# Shaping a minibinder against a helical face of FAM136A-like protein

The binder covers a long, mostly helical surface of protein FAM136A-like isoform X1 from Psyllidae. A patch rich in methionine and leucine lies at one end. The middle mixes aromatic and aliphatic side chains with asparagine and glutamine, and the other end sets hydrophobic residues beside charged ones.

Target sequence: MGEAANQKINNAVMKIMVDIDKQFLRKMQADMHRCSVKCCENKDATMEGVQECLEVCSAPFMRAQKYLQMEFEQYQTRLQRCVLDCNDEIKDKMGVNPKQSDMDAYTRQFESCAEKCVDKHIALLPTLFQKIKKYLSDNSSY

Starting binder sequence: MSEEEKKKKKEELKRAIKEYNEEIKEAVEELVSSGSSYSSKDVTKIIFENTVEVLIKIVKEFFFL

Predicted complex (target, then binder):
Amino acid sequence: MGEAANQKINNAVMKIMVDIDKQFLRKMQADMHRCSVKCCENKDATMEGVQECLEVCSAPFMRAQKYLQMEFEQYQTRLQRCVLDCNDEIKDKMGVNPKQSDMDAYTRQFESCAEKCVDKHIALLPTLFQKIKKYLSDNSSY
Amino acid sequence: MSEEEKKKKKEELKRAIKEYNEEIKEAVEELVSSGSSYSSKDVTKIIFENTVEVLIKIVKEFFFL
């Protein structure tokens, strides 16, 4: 059942994102806005000077967002490879001319293998979360 | 199934996966380029919303259906 497995990993990943927001992103966003207010309050700055100030203020938050995008894209790529490896493994068992009576069994074996991929990658999330927390702690400031 | 047909089906699967990944990449890029509505949660949701379900469907379509 692809829908159930998909919902399981989606829920696990989103739970991590909620925790990252609460522990890091929300504070970084507040710091960015506080910095930005000071930029706009400088009555002596030119229009170009204010824009440059705003860009400096936003840099740490934008770096954090780009880092998270990269990490989760890499994680998704690994999950895809795991599922595709399942297909290769089942295909090797099927051989050249599989019996039609065996096709339901091969499909169930593939689905079971894909579900194991999901469970395996969910088990990696605590390690990924620790990596993310270290990066954000090290790079949360200007 | 001949070796040529097996190779063709494998290439078709790779193409379908590539097209799906390109759709995800385009959706993420569109969200990020909009600027004002960008959030890391929304990007992550796009990446994972249907990934496993779509992968299983594509594989089943080319090899088990």

All structures here are computed rather than measured, as is every gain, loss or lack of change in binding.

The 65-residue binder meets the target mainly through its second helix. That helix begins near target Met14 and Met17, runs between Asn6 and Gln76, and ends near Phe110. Each mutant is made from, and compared with, the parent sequence, meaning the best design up to that point.

## The second helix and its neighbours

S40M is predicted to strengthen binding. Near the start of the second helix, binder Ser40 only grazes target Met17, Leu25, Gln65 and Leu68. Methionine rests against all of them and Gln69, although binder Val43 loses its packing with Gln69. The longer, flexible, nonpolar side chain probably fills space that serine leaves empty. S40M enters the parent sequence.

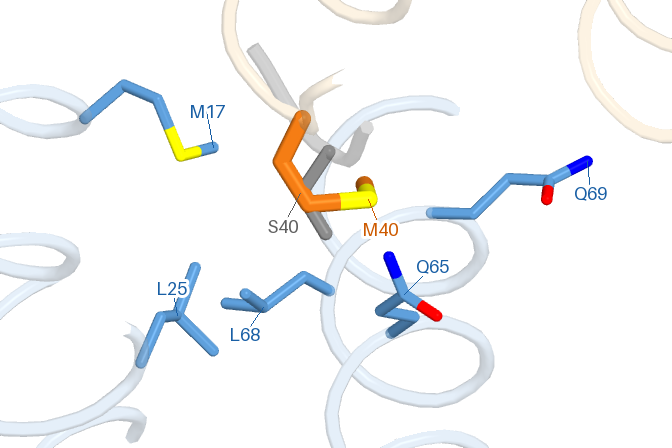
S40M, with the old side chain in gray, the new one in orange, and target Met17, Leu25, Gln65, Leu68 and Gln69 in blue. Only one of the repeated predictions is pictured each time, with dashes for its possible hydrogen bonds; the text counts only contacts that most of the models share.

The double mutant N50Q/V59A is predicted to weaken binding. Binder position 50 hardly reaches target Asn6 with either amide, and Ala59 still meets target Asn87 and Phe110, as valine does. Elsewhere, binder Glu53 loses its backbone hydrogen bond to Asn6. Alanine may bury less surface, but the effects of the substitutions cannot be separated. Neither is kept.

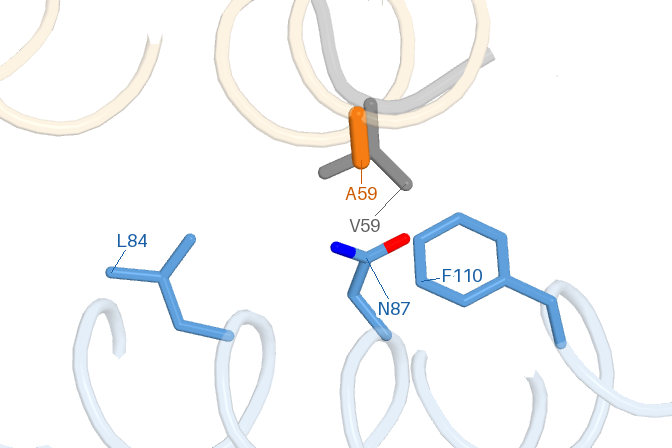
V59A beside target Leu84, Asn87 and Phe110.

With T44F, predicted binding is essentially unchanged. Binder Thr44 lies against target Val13 and Met14, and phenylalanine extends that contact to Met17 and Phe72. However, the hydrogen bond from binder Thr51 to target Gln76 disappears. The gain and loss may cancel, and the parent sequence keeps threonine.

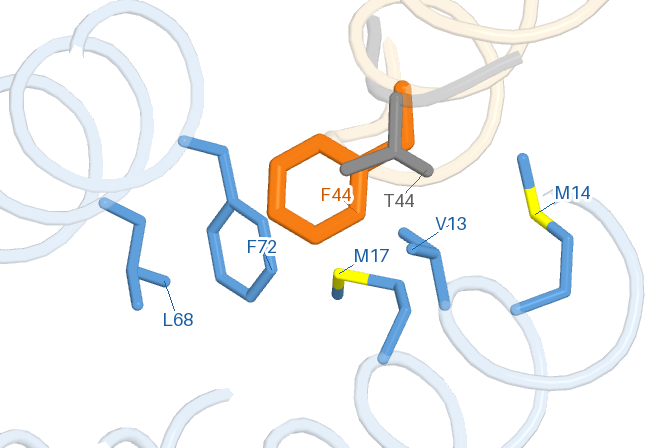
T44F among target Val13, Met14, Met17, Leu68 and Phe72.

I24P is predicted to weaken binding sharply. Ile24, in the binder's first helix, only brushes target Gln76, and proline makes no lasting target contact. New hydrogen bonds elsewhere do not rescue the mutant. Proline lacks the backbone NH that a helix needs, so the damage may be to the binder's own fold.

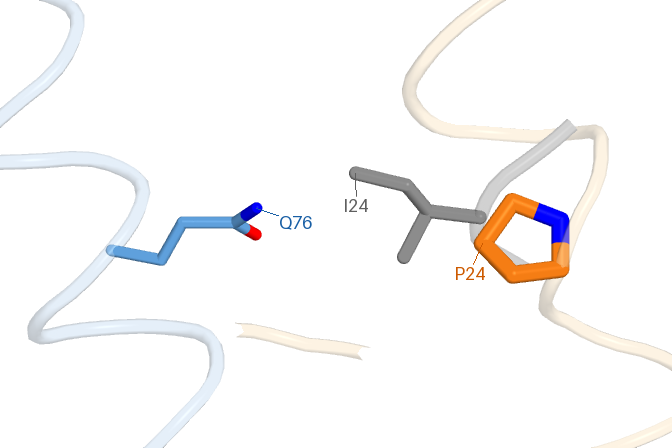
I24P near target Gln76.

M40K/K45E is also predicted to weaken binding greatly. In the parent sequence, binder Met40 occupies the patch around target Met17 and Leu25, while binder Lys45 skims target Met14. The mutant cannot be placed reliably on the target, so its contacts are unknown. A charge in that nonpolar patch is a plausible cost, but the charge reversal at position 45 could also contribute.

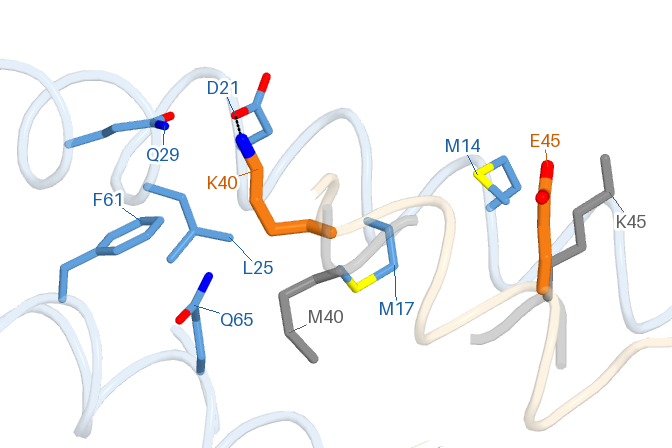
M40K/K45E with target residues including Met14, Met17, Asp21, Leu25 and Gln65.

## Around target Asn6

V52S is predicted to weaken binding. Binder Val52 sits against target Asn6 and Val118. Serine retains the backbone hydrogen bond to Asn6 and adds further hydrogen bonds to that residue, but loses Val118. Polar groups must give up bonds to water when they enter an interface, so the new bonds probably do not repay the lost nonpolar packing.

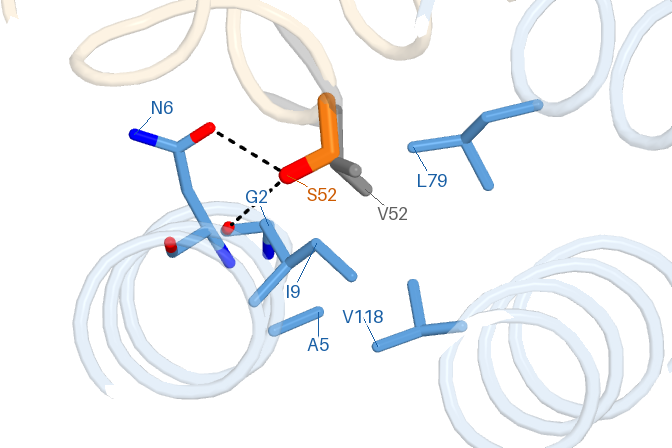
V52S with nearby target residues including Asn6, Ile9, Leu79 and Val118.

For F48D, the prediction is much weaker binding. Binder Phe48 nestles among target Val13, Phe72, Tyr75 and Gln76, whereas the aspartate mutant has no dependable bound arrangement. Replacing a large ring with a short, charged group would probably leave a cavity and put a carboxylate in largely nonpolar surroundings.

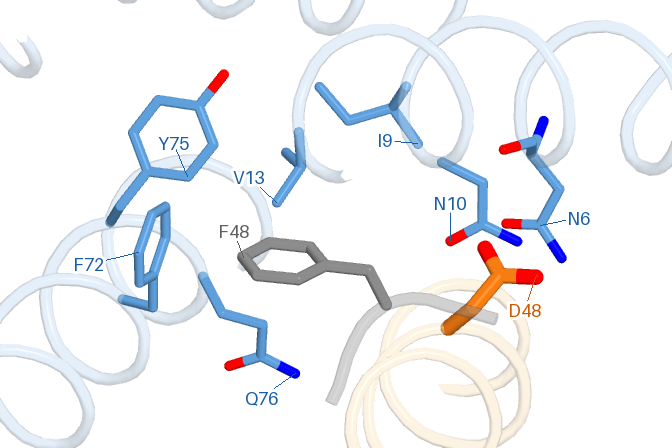
F48D laid onto the parent sequence's pose, with target residues including Val13, Phe72, Tyr75 and Gln76.

N50R leaves predicted binding about where it was. Like asparagine, arginine at binder position 50 makes only glancing contact with target Asn6. The side chain seems peripheral enough to accept extra length and charge without benefiting from them. Asn50 stays.

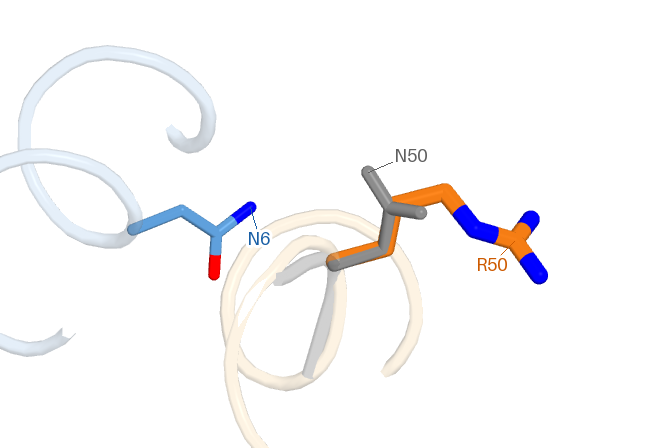
N50R beside target Asn6.

## The binder's loop and the patch at target Phe110

Together, Y38L/I56L are predicted to weaken binding. Tyr38, in the loop between the binder's helices, leans on target Gln65, while Leu38 finds no steady partner. Binder Ile56 contacts target Met1, Phe110 and Ala114, but Leu56 retains only Phe110. Either loss could matter. Isoleucine and leucine are the same size, yet their different branching can change which neighbours they reach.

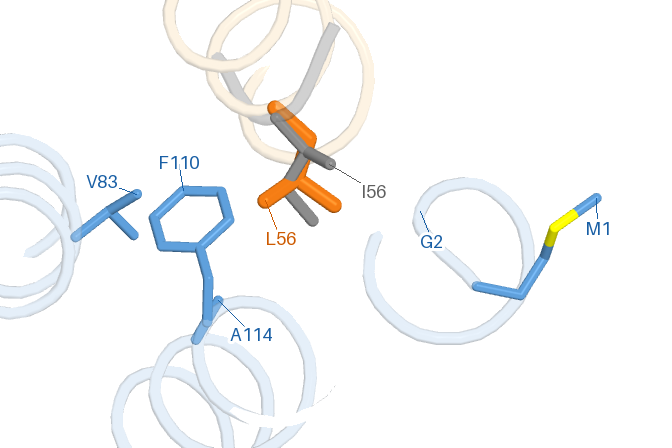
I56L with target Met1, Gly2, Val83, Phe110 and Ala114.

## The middle of the site, from target Gln76 to Leu84

T51F is predicted to strengthen binding. Binder Thr51 touches target Gln76 and forms a hydrogen bond with it. Phenylalanine gives up that bond but spreads across Gln76, Leu79 and Gln80. Backbone hydrogen bonds also appear from binder Phe51 to target Asn6 and from binder Ile47 to Gln76. The ring probably gains by covering both the leucine and the nonpolar stems of the glutamines. The parent sequence now carries S40M/T51F.

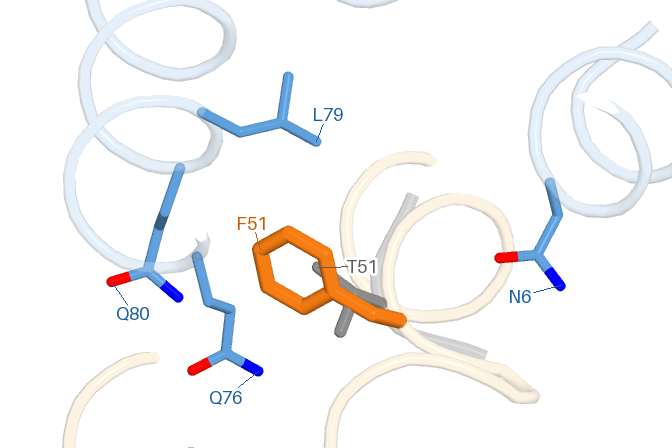
T51F among target Asn6, Gln76, Leu79 and Gln80.

Against this parent sequence, N50Y/F51H is predicted to weaken binding. Binder Tyr50 scarcely meets target Asn6, much like asparagine. Binder His51 restores a hydrogen bond to target Gln76 but loses Leu79, and binder Phe64 loses contact with target Tyr106 and Phe110. A smaller, more polar ring may suit position 51 less well, though a cost from Tyr50 cannot be excluded.

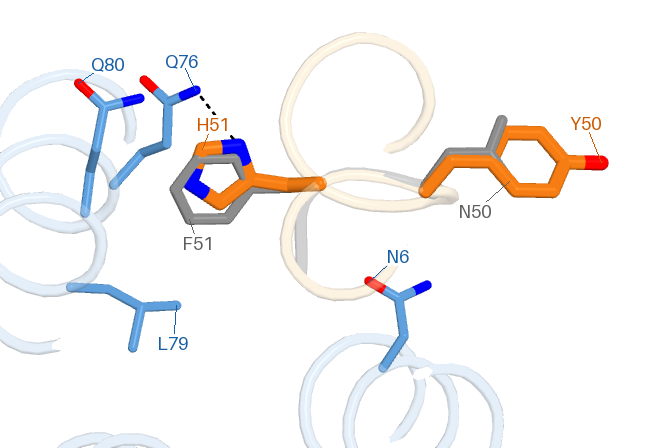
N50Y/F51H with target Asn6, Gln76, Leu79 and Gln80.

L55K is predicted to weaken binding severely. Binder Leu55 fits against target Gln80 and Val83. Lysine meets target Phe110 instead, and the whole binder shifts, forming some new contacts while losing others with target Gln65, Gln69 and Leu84. The rearrangement suggests that the original site cannot comfortably house a charge.

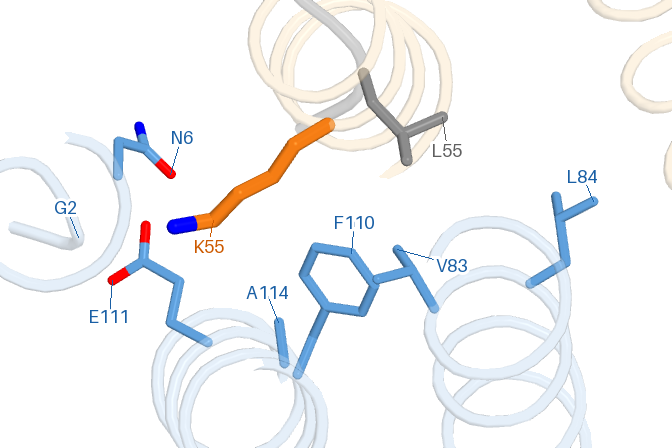
L55K with target residues including Val83, Leu84, Phe110 and Glu111.

At the same position, L55F has no clear effect on predicted binding. Phenylalanine keeps leucine's contacts with target Gln80 and Val83 and adds Leu84. Nearby packing adjusts, and binder Phe51 and Glu53 lose their backbone hydrogen bonds to target Asn6. A larger nonpolar group appears acceptable but brings no net gain, so Leu55 remains.

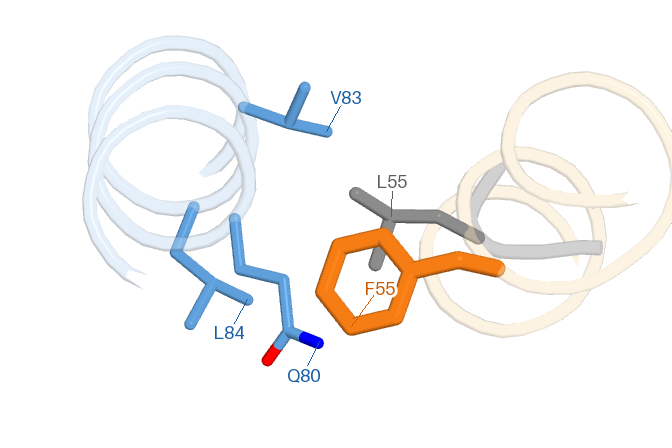
L55F against target Gln80, Val83 and Leu84.

## Around target Met14 and Gln65

The mutant V43A/K45L is predicted to weaken binding by a wide margin. Binder Val43 has only a faint contact with target Gln69, which alanine loses. At binder position 45, both lysine and leucine lie against target Met14. These small contact changes do not explain so large an effect.

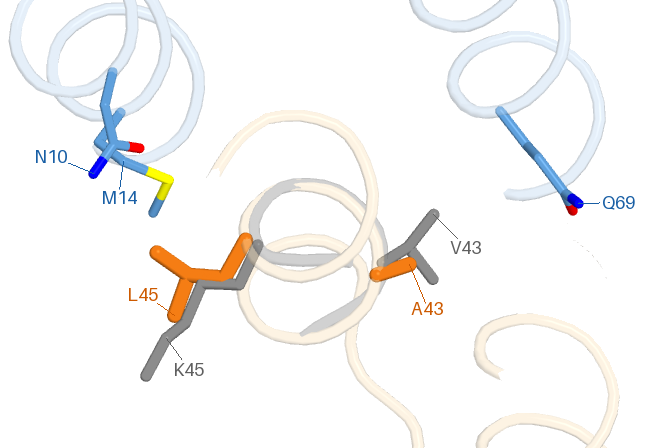
V43A/K45L with target Asn10, Met14 and Gln69.

T44Y is predicted to weaken binding. Tyrosine preserves threonine's contacts with target Val13 and Met14 and adds packing and hydrogen bonds with Asn10. Meanwhile, binder Lys45 loses Met14, and binder Phe64 loses target Phe110. Phenylalanine is tolerated here in an earlier parent sequence, so bulk alone is an unlikely explanation. Accommodating the hydroxyl may place the ring less favorably.

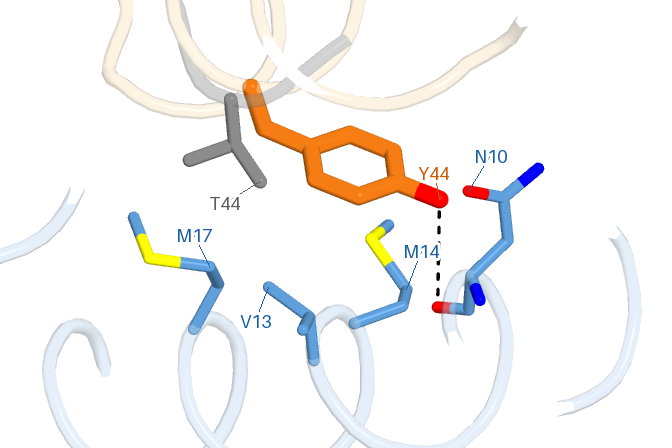
T44Y beside target Asn10, Val13, Met14 and Met17.

Much weaker binding is predicted for Y38Q. In the parent sequence, binder Tyr38 both rests on target Gln65 and hydrogen-bonds to it. Glutamine holds no steady target contact, and nearby binder Met40 loses target Gln69. The aromatic side chain may help seat the loop and the start of the second helix.

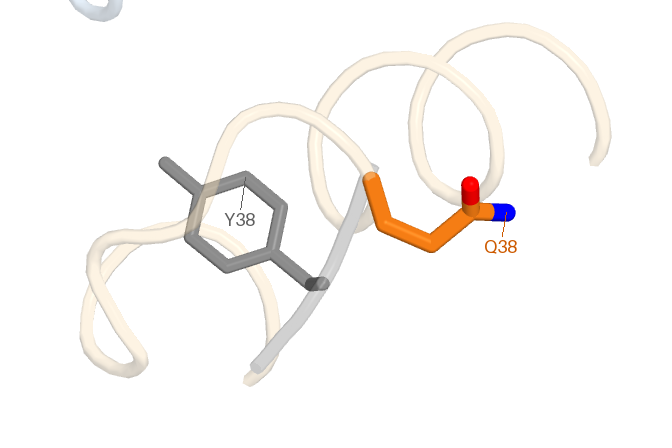
Y38Q, with the old binder laid onto the new pose and no target residue close enough to be drawn.

K25Q/K41Y is predicted to strengthen binding. Position 25, in the binder's first helix, has no stable target contact before or after. Binder Lys41 touches target Met14, whereas Tyr41 spans Met14 and Val18. Broader cover of this nonpolar patch is a plausible reason for the gain, but neither substitution is tested alone, and Gln25 might act indirectly. Both join the parent sequence.

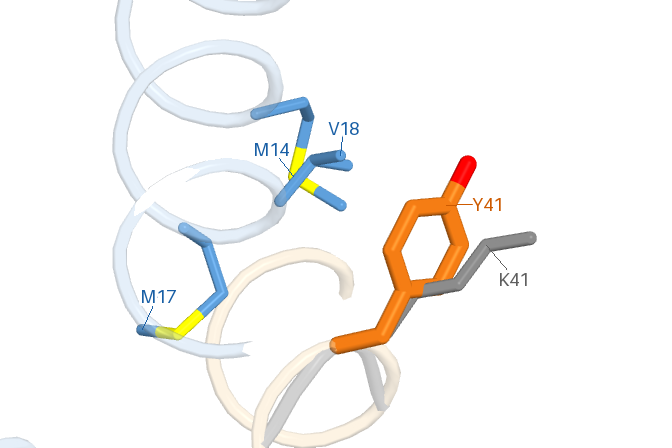
K41Y with target Met14, Met17 and Val18.

I24T/Y38R is predicted to weaken binding greatly. Binder Thr24 lacks isoleucine's light touch on target Gln76, and binder Arg38 loses tyrosine's packing with target Gln65. Threonine may support the binder's fold less well, and arginine may leave the loop unseated, but their shares of the loss are unknown. The parent sequence stands.

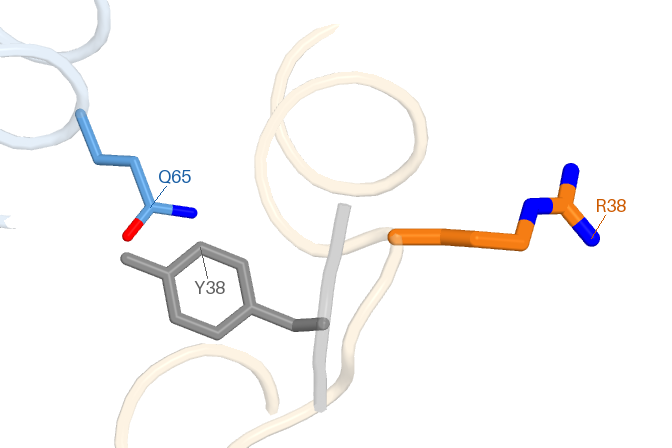
Y38R near target Gln65.

## The whole interface

The best design overall carries K25Q/S40M/K41Y/T51F. Its interface is modelled with confidence, and it is predicted to bind far more strongly than the starting design.

Final binder sequence: MSEEEKKKKKEELKRAIKEYNEEIQEAVEELVSSGSSYSMYDVTKIIFENFVEVLIKIVKEFFFL

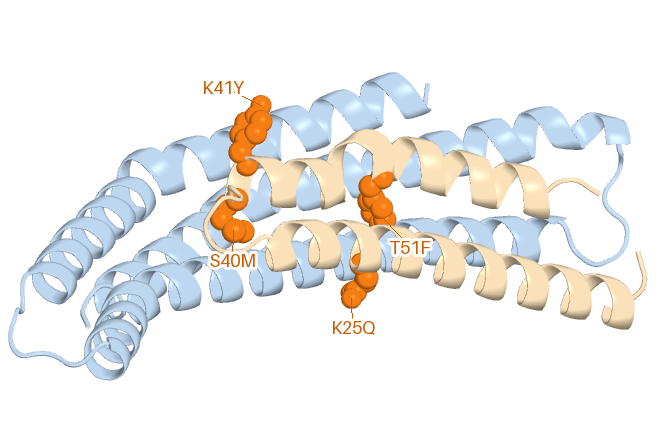
The whole final complex, with the target in pale blue, the binder in pale orange and the side chains that differ from the start as orange spheres.

The predictions favor a binder helix with a long, well-fitted nonpolar face. At its start, they favor methionine at position 40, reaching toward target Met17, Leu25 and Leu68, and tyrosine at loop position 38, against target Gln65. Binder Tyr41 covers target Met14 and Val18, though its benefit is seen only together with Gln25.

In the middle, the preferred binder residues are Phe48 in the target's aromatic patch, Phe51 across target Gln76, Leu79 and Gln80, Val52 against target Val118, and leucine or phenylalanine at position 55. Backbone hydrogen bonds to target Asn6 accompany this packing. Farther along, binder Ile56, Val59 and Phe63 continue the nonpolar face, and binder Lys60 forms a salt bridge with target Glu111, although none of these is tested alone. Binder position 50 accepts arginine but gains nothing from it.

The predictions argue against charge at binder positions 48 and 55, and probably 40, against proline at position 24 in the first helix, and against giving up Tyr38. They also disfavor V43A/K45L, for reasons that remain unclear. Extra hydrogen bonds are no guarantee of stronger predicted binding, as Ser52 and Tyr44 show. Larger side chains appear to help most where they reach uncovered nonpolar surface while leaving the surrounding interface largely intact.